# Shaping a helical minibinder against a bacterial DUF4242 protein

A tryptophan sits in a loop near the C-terminus of the target, a bacterial DUF4242 domain-containing protein, offering a broad ring to an approaching helix. The site around it combines short strands with loops rich in acidic residues. The binder is a helical miniprotein of 91 residues. All structures and binding outcomes here are computer predictions, not laboratory measurements.

Target sequence: MEEEIKLMPYEQAKKIVAEIVDEEHLTEPNLRIFTVYADKGESICWFDAEEMLKEAGVKKLEDAYDFILHQIPDWRD

Starting binder: SNELVEFIKKEIKEFFAEHPKAKRLFIKLSKKLKSKEWIKRLLENIFRHLYRKVEKILSSDELKEFREAMKEVVKEFEDREALRNFVKSLQ

Backbone model:
Amino acid sequence: MEEEIKLMPYEQAKKIVAEIVDEEHLTEPNLRIFTVYADKGESICWFDAEEMLKEAGVKKLEDAYDFILHQIPDWRD
Amino acid sequence: SNELVEFIKKEIKEFFAEHPKAKRLFIKLSKKLKSKEWIKRLLENIFRHLYRKVEKILSSDELKEFREAMKEVVKEFEDREALRNFVKSLQ
């Protein structure tokens, strides 16, 4: 049984997220991901780009931004 | 490249020293049989954090070697005994 990971409250995520970037996964070639960054480039989490767009029901990152802010795991600091 | 693998493992330990929530989660996940995907998710985020620090300093060939060493760390942590030994070193 997989343990549930708590999600960051949306209002907190809005405050700390500086950008979300479409980029290549570091250890899985040709896998596109959306990496969530805080100020000064600190990486918070990431999502499979194709899966996230499907989950959000949209076709591009710009339209998934708010949905992603609801999905951020609360595993940092 | 064995040196790079050990460097990455050292950097993971330093990340966990600075991020006690992430450390606690990693240890908890390491004890569960069906946590492989969450361990990979956490590792990739740590790797991105480290990559961001070095990408401005390293050449593209050096970055490629770095990514290959990251893949080796992921593969090592798929072995339950190796993962357990690493977790012991955190505690």
């Amino acid at each position: 049984m997989e343990e549930e990971i708590k999600l960051m409250p949306y209002e907190q995520a809005k405050k700390i997220v500086a950008e979300i970037v479409d980029e290549e996964h570091l250890t899985e070639p040709n896998l596109r991901i959306f990496t969530v960054y805080a100020d000064k480039g600190e990486s918070i989490c990431w999502f499979d780009a194709e899966e996230m767009l499907k989950e959000a029901g949209v076709k591009k990152l710009e339209d998934a931004y708010d949905f992603i802010l609801h999905q951020i795991p609360d595993w940092r600091d | 490249s064995n040196e790079l693998v050990e460097f990455i493992k050292k950097e993971i330990k330093e990340f966990f020293a600075e991020h006690p929530k992430a450390k606690r989660l990693f240890i908890k996940l390491s004890k569960k049989l069906k946590s492989k995907e969450w361990i990979k998710r956490l590792l990739e985020n740590i790797f991105r954090h480290l990559y961001r620090k070095v990408e401005k300093i390293l050449s593209s060939d050096e970055l490629k070697e770095f990514r290959e060493a990251m893949k080796e760390v992921v593969k090592e942590f798929e072995d339950r005994e190796a993962l357990r030994n690493f977790v012991k070193s955190l505690q």

Each variant is built from and compared with the parent, the best design up to that point. Replacements are always in the binder.

## 1. A22L

A22, in helix 2, makes a backbone hydrogen bond with target W75. With leucine there, predicted binding is essentially unchanged, and the parent stays. L22 rests against W75 in place of that bond, while binder K21 gains a hydrogen bond to the target's D74 backbone. The exchange appears to be an even one.

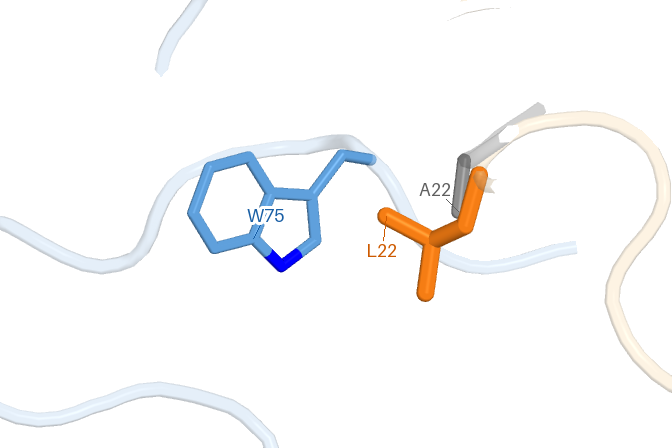
A22L beside target W75, with the old side chain in gray, the new one in orange and target residues in blue. Only one of the repeated predictions is pictured each time, with dashes for its possible hydrogen bonds; the description keeps to bonds found in a majority of the models.

## 2. E18A/V74W

E18 in helix 1 only grazes target D77, and V74 in helix 4 only grazes target T27. The calculation has no real preference, so neither replacement is kept. Neither new residue holds a steady contact, suggesting that even a large ring adds little at this margin.

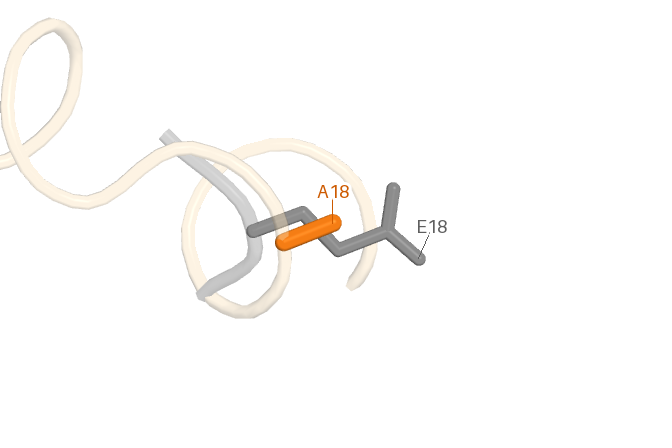
E18A, with no target residue near enough to draw.

## 3. E11Y

E11 lies in helix 1, without lasting contact with the target. Predicted binding is stronger with tyrosine, and this variant becomes the parent. Y11 does not reach the target either. Binder K32 gains a salt bridge to target E4, but the contacts do not really explain the result. Removing a negative charge may help against an acidic partner.

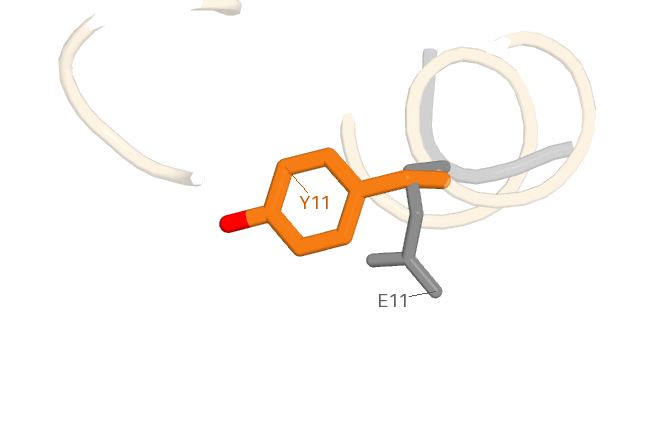
E11Y, with no target residue within drawing distance.

## 4. E44M/N45D/R48K

All three positions are in helix 3. E44 hydrogen-bonds to target H25 and the L26 backbone, N45 to target S43 and the I44 and C45 backbone, and R48 forms a salt bridge with target E23. The calculation strongly disfavors the combination, and it is discarded.

No reliable bound arrangement emerges, so blame cannot be assigned. One suspect is D45: unlike asparagine, aspartate has no side-chain NH to donate to the strand's carbonyls.

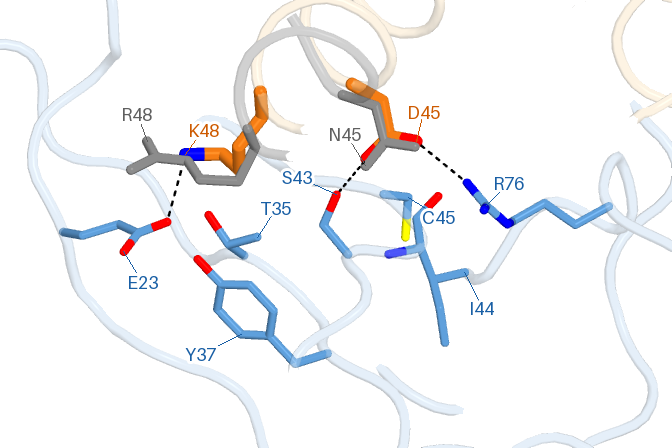
R48K and N45D near target E23, Y37, S43, I44 and C45.

## 5. Y51V/K71E

Y51 in helix 3 lies against target L26, and K71 in helix 4 against target T27. Predicted binding is far weaker, and the parent stands. The complex cannot be modelled with confidence. Valine may be too short to cover L26, or glutamate may be unwelcome near an acidic loop.

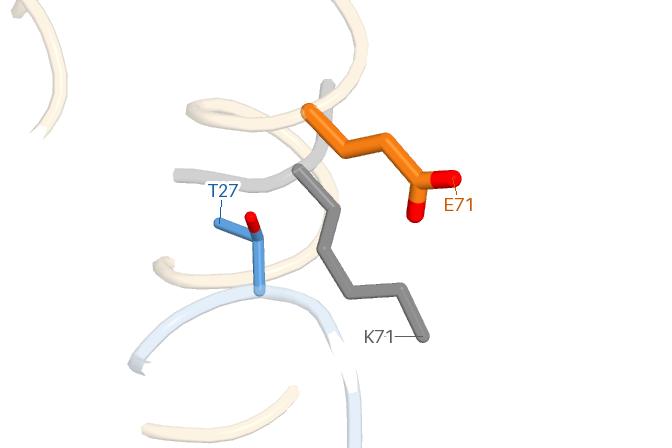
K71E beside target T27.

## 6. Y51M

Here only Y51, the ring against target L26, is replaced. Methionine is disfavored by the calculation and is not kept. M51 still touches L26, but binder E44 loses its bond to that residue's backbone. A broad, rigid ring probably supports this loop better than a flexible or short side chain.

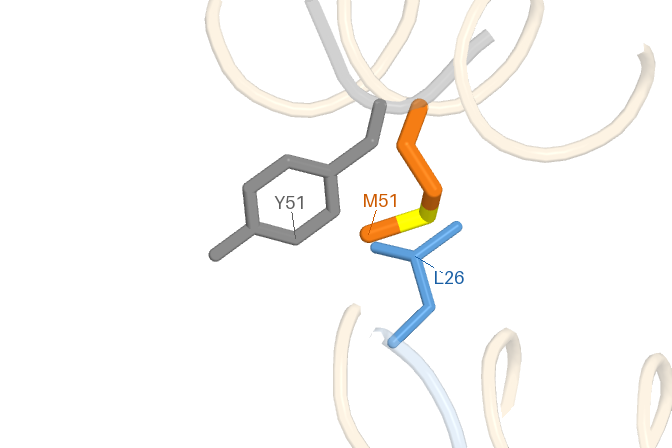
Y51M beside target L26.

## 7. A22Q/R48L

A22 has its backbone bond to target W75. R48 pairs with target E23, bonds to the E24 backbone and lies along L26, Y37 and S43. The double replacement gives stronger predicted binding and is carried forward.

Q22 leans on W75, and its backbone bonds to target D77. L48 gives up the polar links but stays against L26 and S43. The salt bridge is therefore dispensable in this setting, perhaps because leucine suits a nonpolar neighbor, though either replacement could supply the gain.

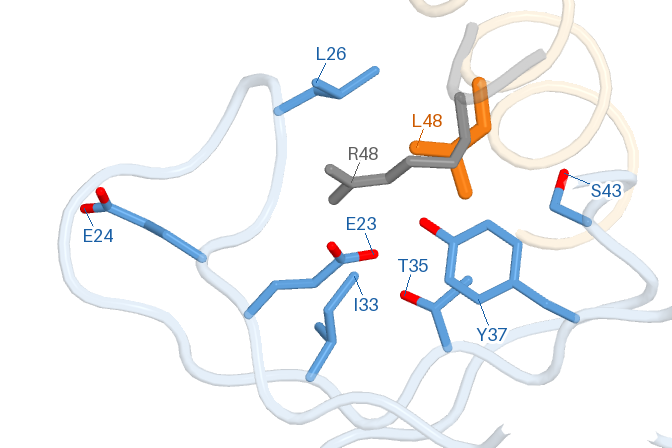
R48L among target E23, E24, L26, Y37 and S43.

## 8. E37P/L42I/R52Y

In helix 3, E37 touches target E2 and bonds to it through its backbone, L42 meets target W75, and R52 brushes target Y37. This set is heavily disfavored by the calculation and is dropped.

P37 loses E2, I42 keeps W75, and Y52 only skims target K40 and G41. Binder N45 also loses part of its hold on the strand. Proline lacks a backbone NH, making it a plausible but unproven culprit.

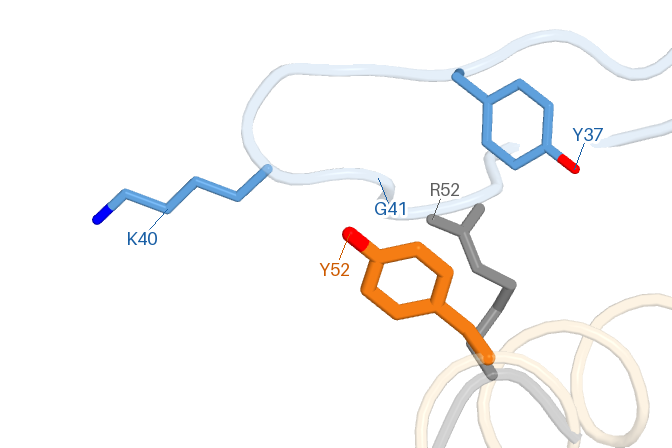
R52Y near target Y37, K40 and G41.

## 9. H49N

H49, in helix 3, lies against target E42 and hydrogen-bonds to the S43 backbone. Asparagine makes predicted binding weaker, so histidine stays. N49 only just reaches S43. Although it can form hydrogen bonds, it seems to lack the reach and flat surface that let histidine engage both residues.

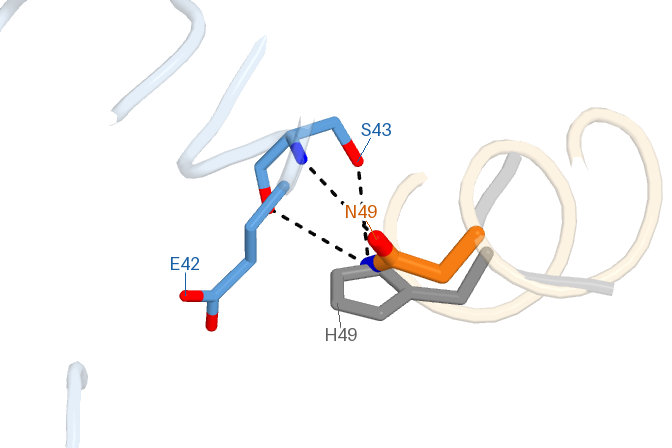
H49N beside target E42 and S43.

## 10. K40Y

K40, in helix 3, forms a salt bridge with target E28. The calculation disfavors tyrosine here, leaving the parent in place. Y40 hydrogen-bonds to target H25 and touches W46, but the salt bridge goes, as does binder E44's own bond to H25. In this parent, the new contacts apparently fail to repay the losses.

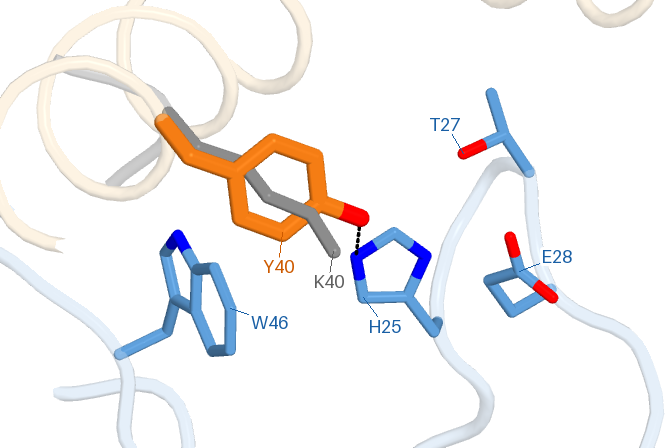
K40Y among target H25, T27, E28 and W46.

## 11. E37A/L42M

E37 contacts target E2, with a backbone hydrogen bond, and L42 sits against target W75. Predicted binding comes out stronger, and both replacements enter the parent.

A37 and M42 preserve those contacts, and binder R67 gains a bond to the target's L26 backbone. Alanine may relieve repulsion from E2 while keeping the NH that proline lacks, and methionine may adapt better to the W75 ring. Their contributions cannot be separated.

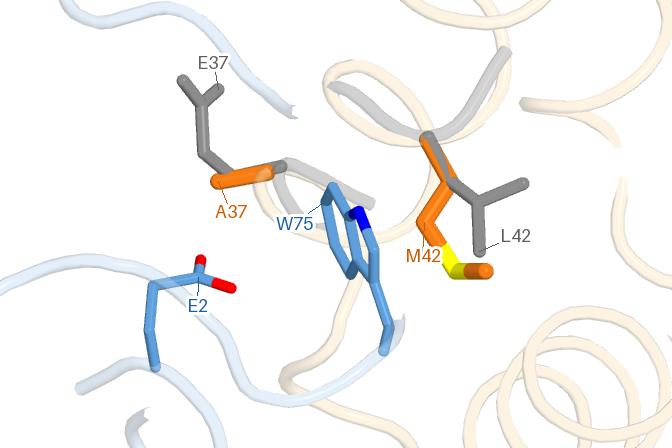
E37A and L42M with target E2 and W75.

## 12. L48Q/H49F/R67N

L48 touches target L26 and S43, H49 touches target E42 and bonds to S43, and R67 in helix 4 holds the target's L26 backbone. Together the replacements leave predicted binding much weaker, and none is retained.

Q48 bonds to S43, but F49 keeps only the E42 contact and N67 scarcely reaches the loop. Binder N45 loses its bond to the S43 backbone. Disturbing the hydrogen bonds on both strand and loop is a likely cause.

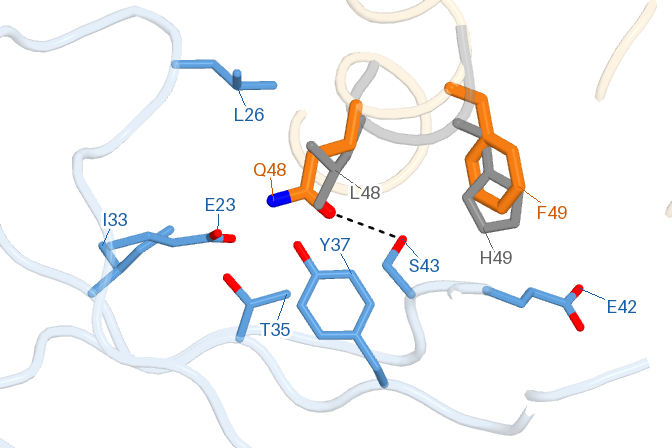
L48Q and H49F near target L26, Y37, E42 and S43.

## 13. K40Y/R41M/D79N

In the current parent, K40 has no persistent target contact, and neither does loop residue D79. R41, in helix 3, lies against target W46. The calculation favors this variant, which becomes the parent.

Y40 again meets target H25 and W46. M41 makes a backbone bond to W46 and nestles among W46, F47 and W75, while N79 stays clear of the target. Methionine plausibly suits this aromatic cluster better than a charged arginine. Tyrosine, disfavored alone in variant 10, may be tolerated because there is now no salt bridge to lose, or its companions may outweigh its cost.

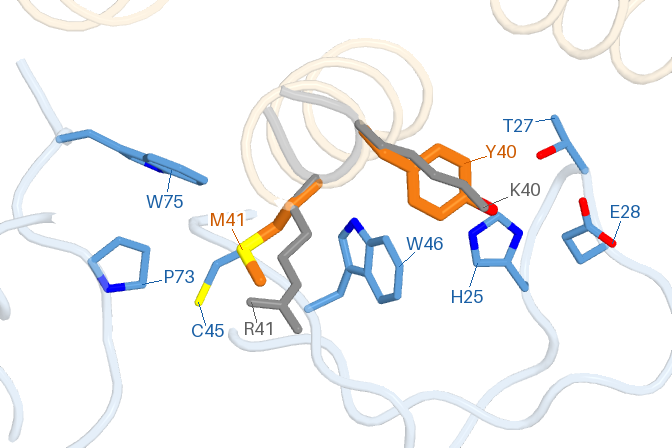
R41M and K40Y near target H25, W46, P73 and W75.

## 14. K32N/S35L/E44I

In the loop before helix 3, K32 touches target E3 and S35 grazes target E2. E44 contacts target H25, T27 and W46, hydrogen-bonding to T27. Predicted binding stays about level, and the parent is retained.

N32 loses contact and L35 remains peripheral. I44 still lies against H25 and W46, which suggests that covering these rings matters more than the bond to T27.

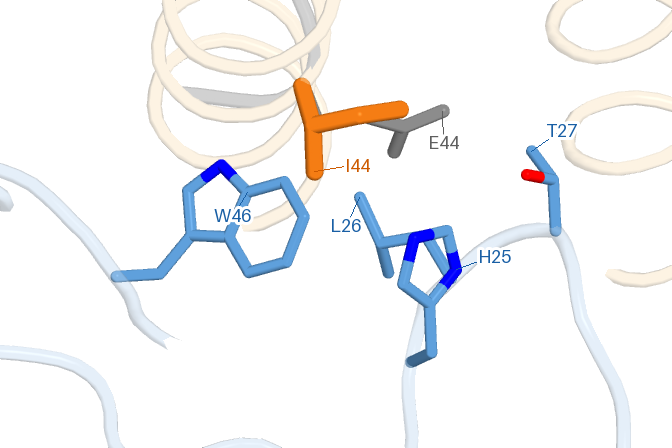
E44I among target H25, L26, T27 and W46.

## 15. H19Y/W38Y/N45I

Loop residue H19 touches target D77. W38, in helix 3, bonds to the target's E3 backbone and contacts I5, P73 and W75. N45 hydrogen-bonds to target S43 and I44. The calculation strongly disfavors this trio, and it is set aside.

Y19 makes only glancing contact, and Y38 keeps just I5. I45 touches more residues, yet its side chain cannot hydrogen-bond. The smaller ring at 38 and the lost amide at 45 are both credible causes.

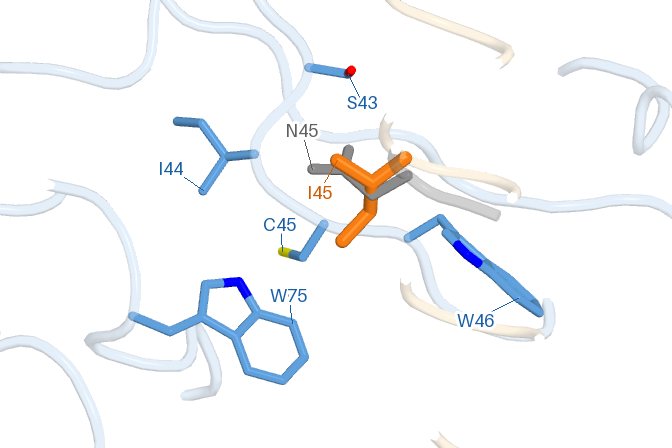
N45I against target S43, I44, C45, W46 and W75.

## 16. S35L/K71R

S35 lightly touches target E2, and K71 rests on target T27. Weaker predicted binding follows, so the parent is unchanged. R71 keeps T27, but L35 has no steady partner, and binder K34 and W38 lose their bonds to the target's E3 backbone. The hold on the N-terminus seems to loosen, although S35L also appears in the neutral variant 14 and cannot simply be blamed.

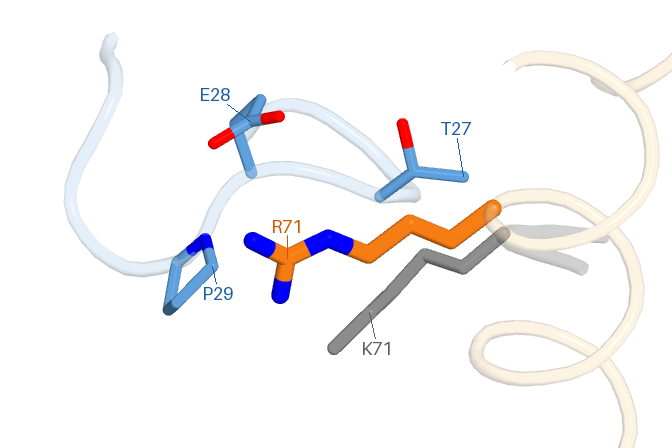
K71R near target T27, E28 and P29.

## 17. K34G/S35L

Loop residue K34 lies against target M1 and makes a backbone hydrogen bond with E3, while S35 skims target E2. Predicted binding is far weaker, and the pair is rejected.

G34 loses both contacts, L35 merely brushes target E4, and binder W38 loses its bond to E3. Since the other S35L variants fare less badly, glycine is the likelier cause: it removes a side chain and may make the loop too flexible.

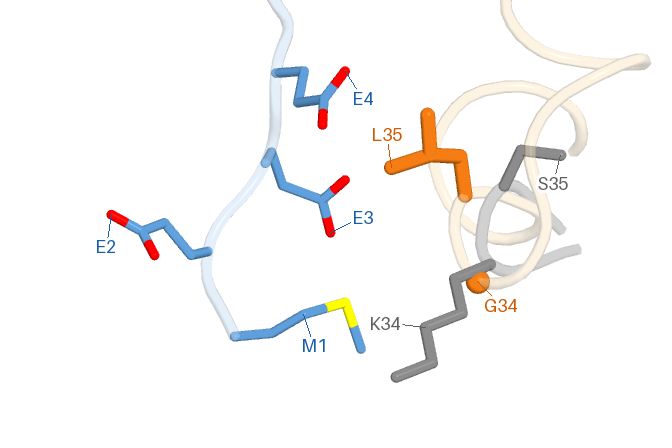
K34G and S35L beside target M1, E2, E3 and E4.

## 18. P20E

P20, at the start of helix 2, has only slight contact with target D77. Glutamate is disfavored by the calculation, and proline stays. E20 gains a backbone bond to D77, but binder H19 and Q22 lose their contacts with it. Proline may hold this turn in shape, whereas glutamate adds flexibility and a negative charge beside the target's acidic end.

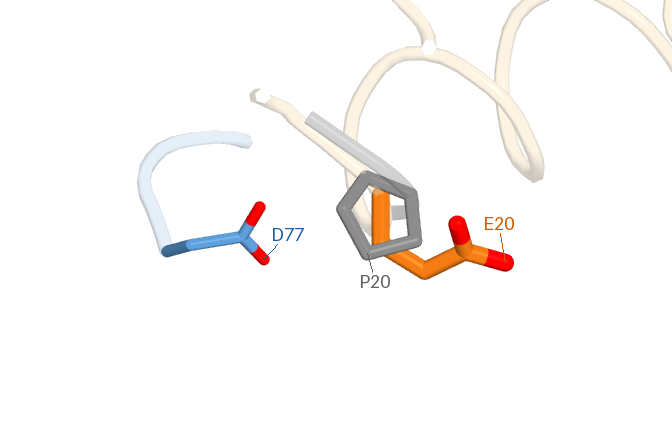
P20E beside target D77.

## The resulting design

The best design is variant 13, carrying E11Y/A22Q/E37A/K40Y/R41M/L42M/R48L/D79N. Its predicted binding is far stronger than that of the starting binder, and its interface is modelled with confidence.

Final binder: SNELVEFIKKYIKEFFAEHPKQKRLFIKLSKKLKSKAWIYMMLENIFLHLYRKVEKILSSDELKEFREAMKEVVKEFENREALRNFVKSLQ

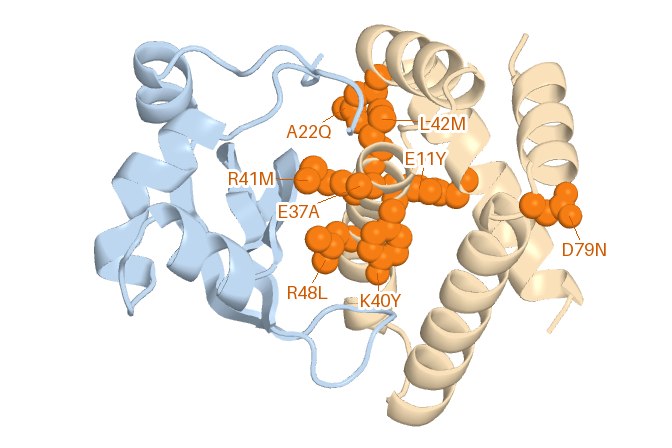
The final complex, with the target in pale blue, the binder in pale orange and side chains that differ from the start as orange spheres.

## What this target wants from a binder

The predictions favor nonpolar cover for target I5, W46, F47 and W75, supplied by binder L25, W38, M41 and M42. Along the target's E42–I44 strand they favor well-placed hydrogen-bonding side chains, with histidine at binder position 49 and probably asparagine at 45. Target L26 is best served, among the options tried, by tyrosine at 51 and leucine at 48. Binder position 44 tolerates glutamate or isoleucine, and the value of tyrosine at 40 is uncertain.

At the edges, the calculation favors keeping binder K34 against the target's N-terminus and P20 near its C-terminus. Every favored variant either removes an acidic residue or adds nonpolar contact, though most replacements come in groups and their individual effects remain inferences. The predictions argue against glycine at 34, proline at 37, extra negative charge near the target's acidic loops, and new contacts that come at the cost of a neighbor's hold.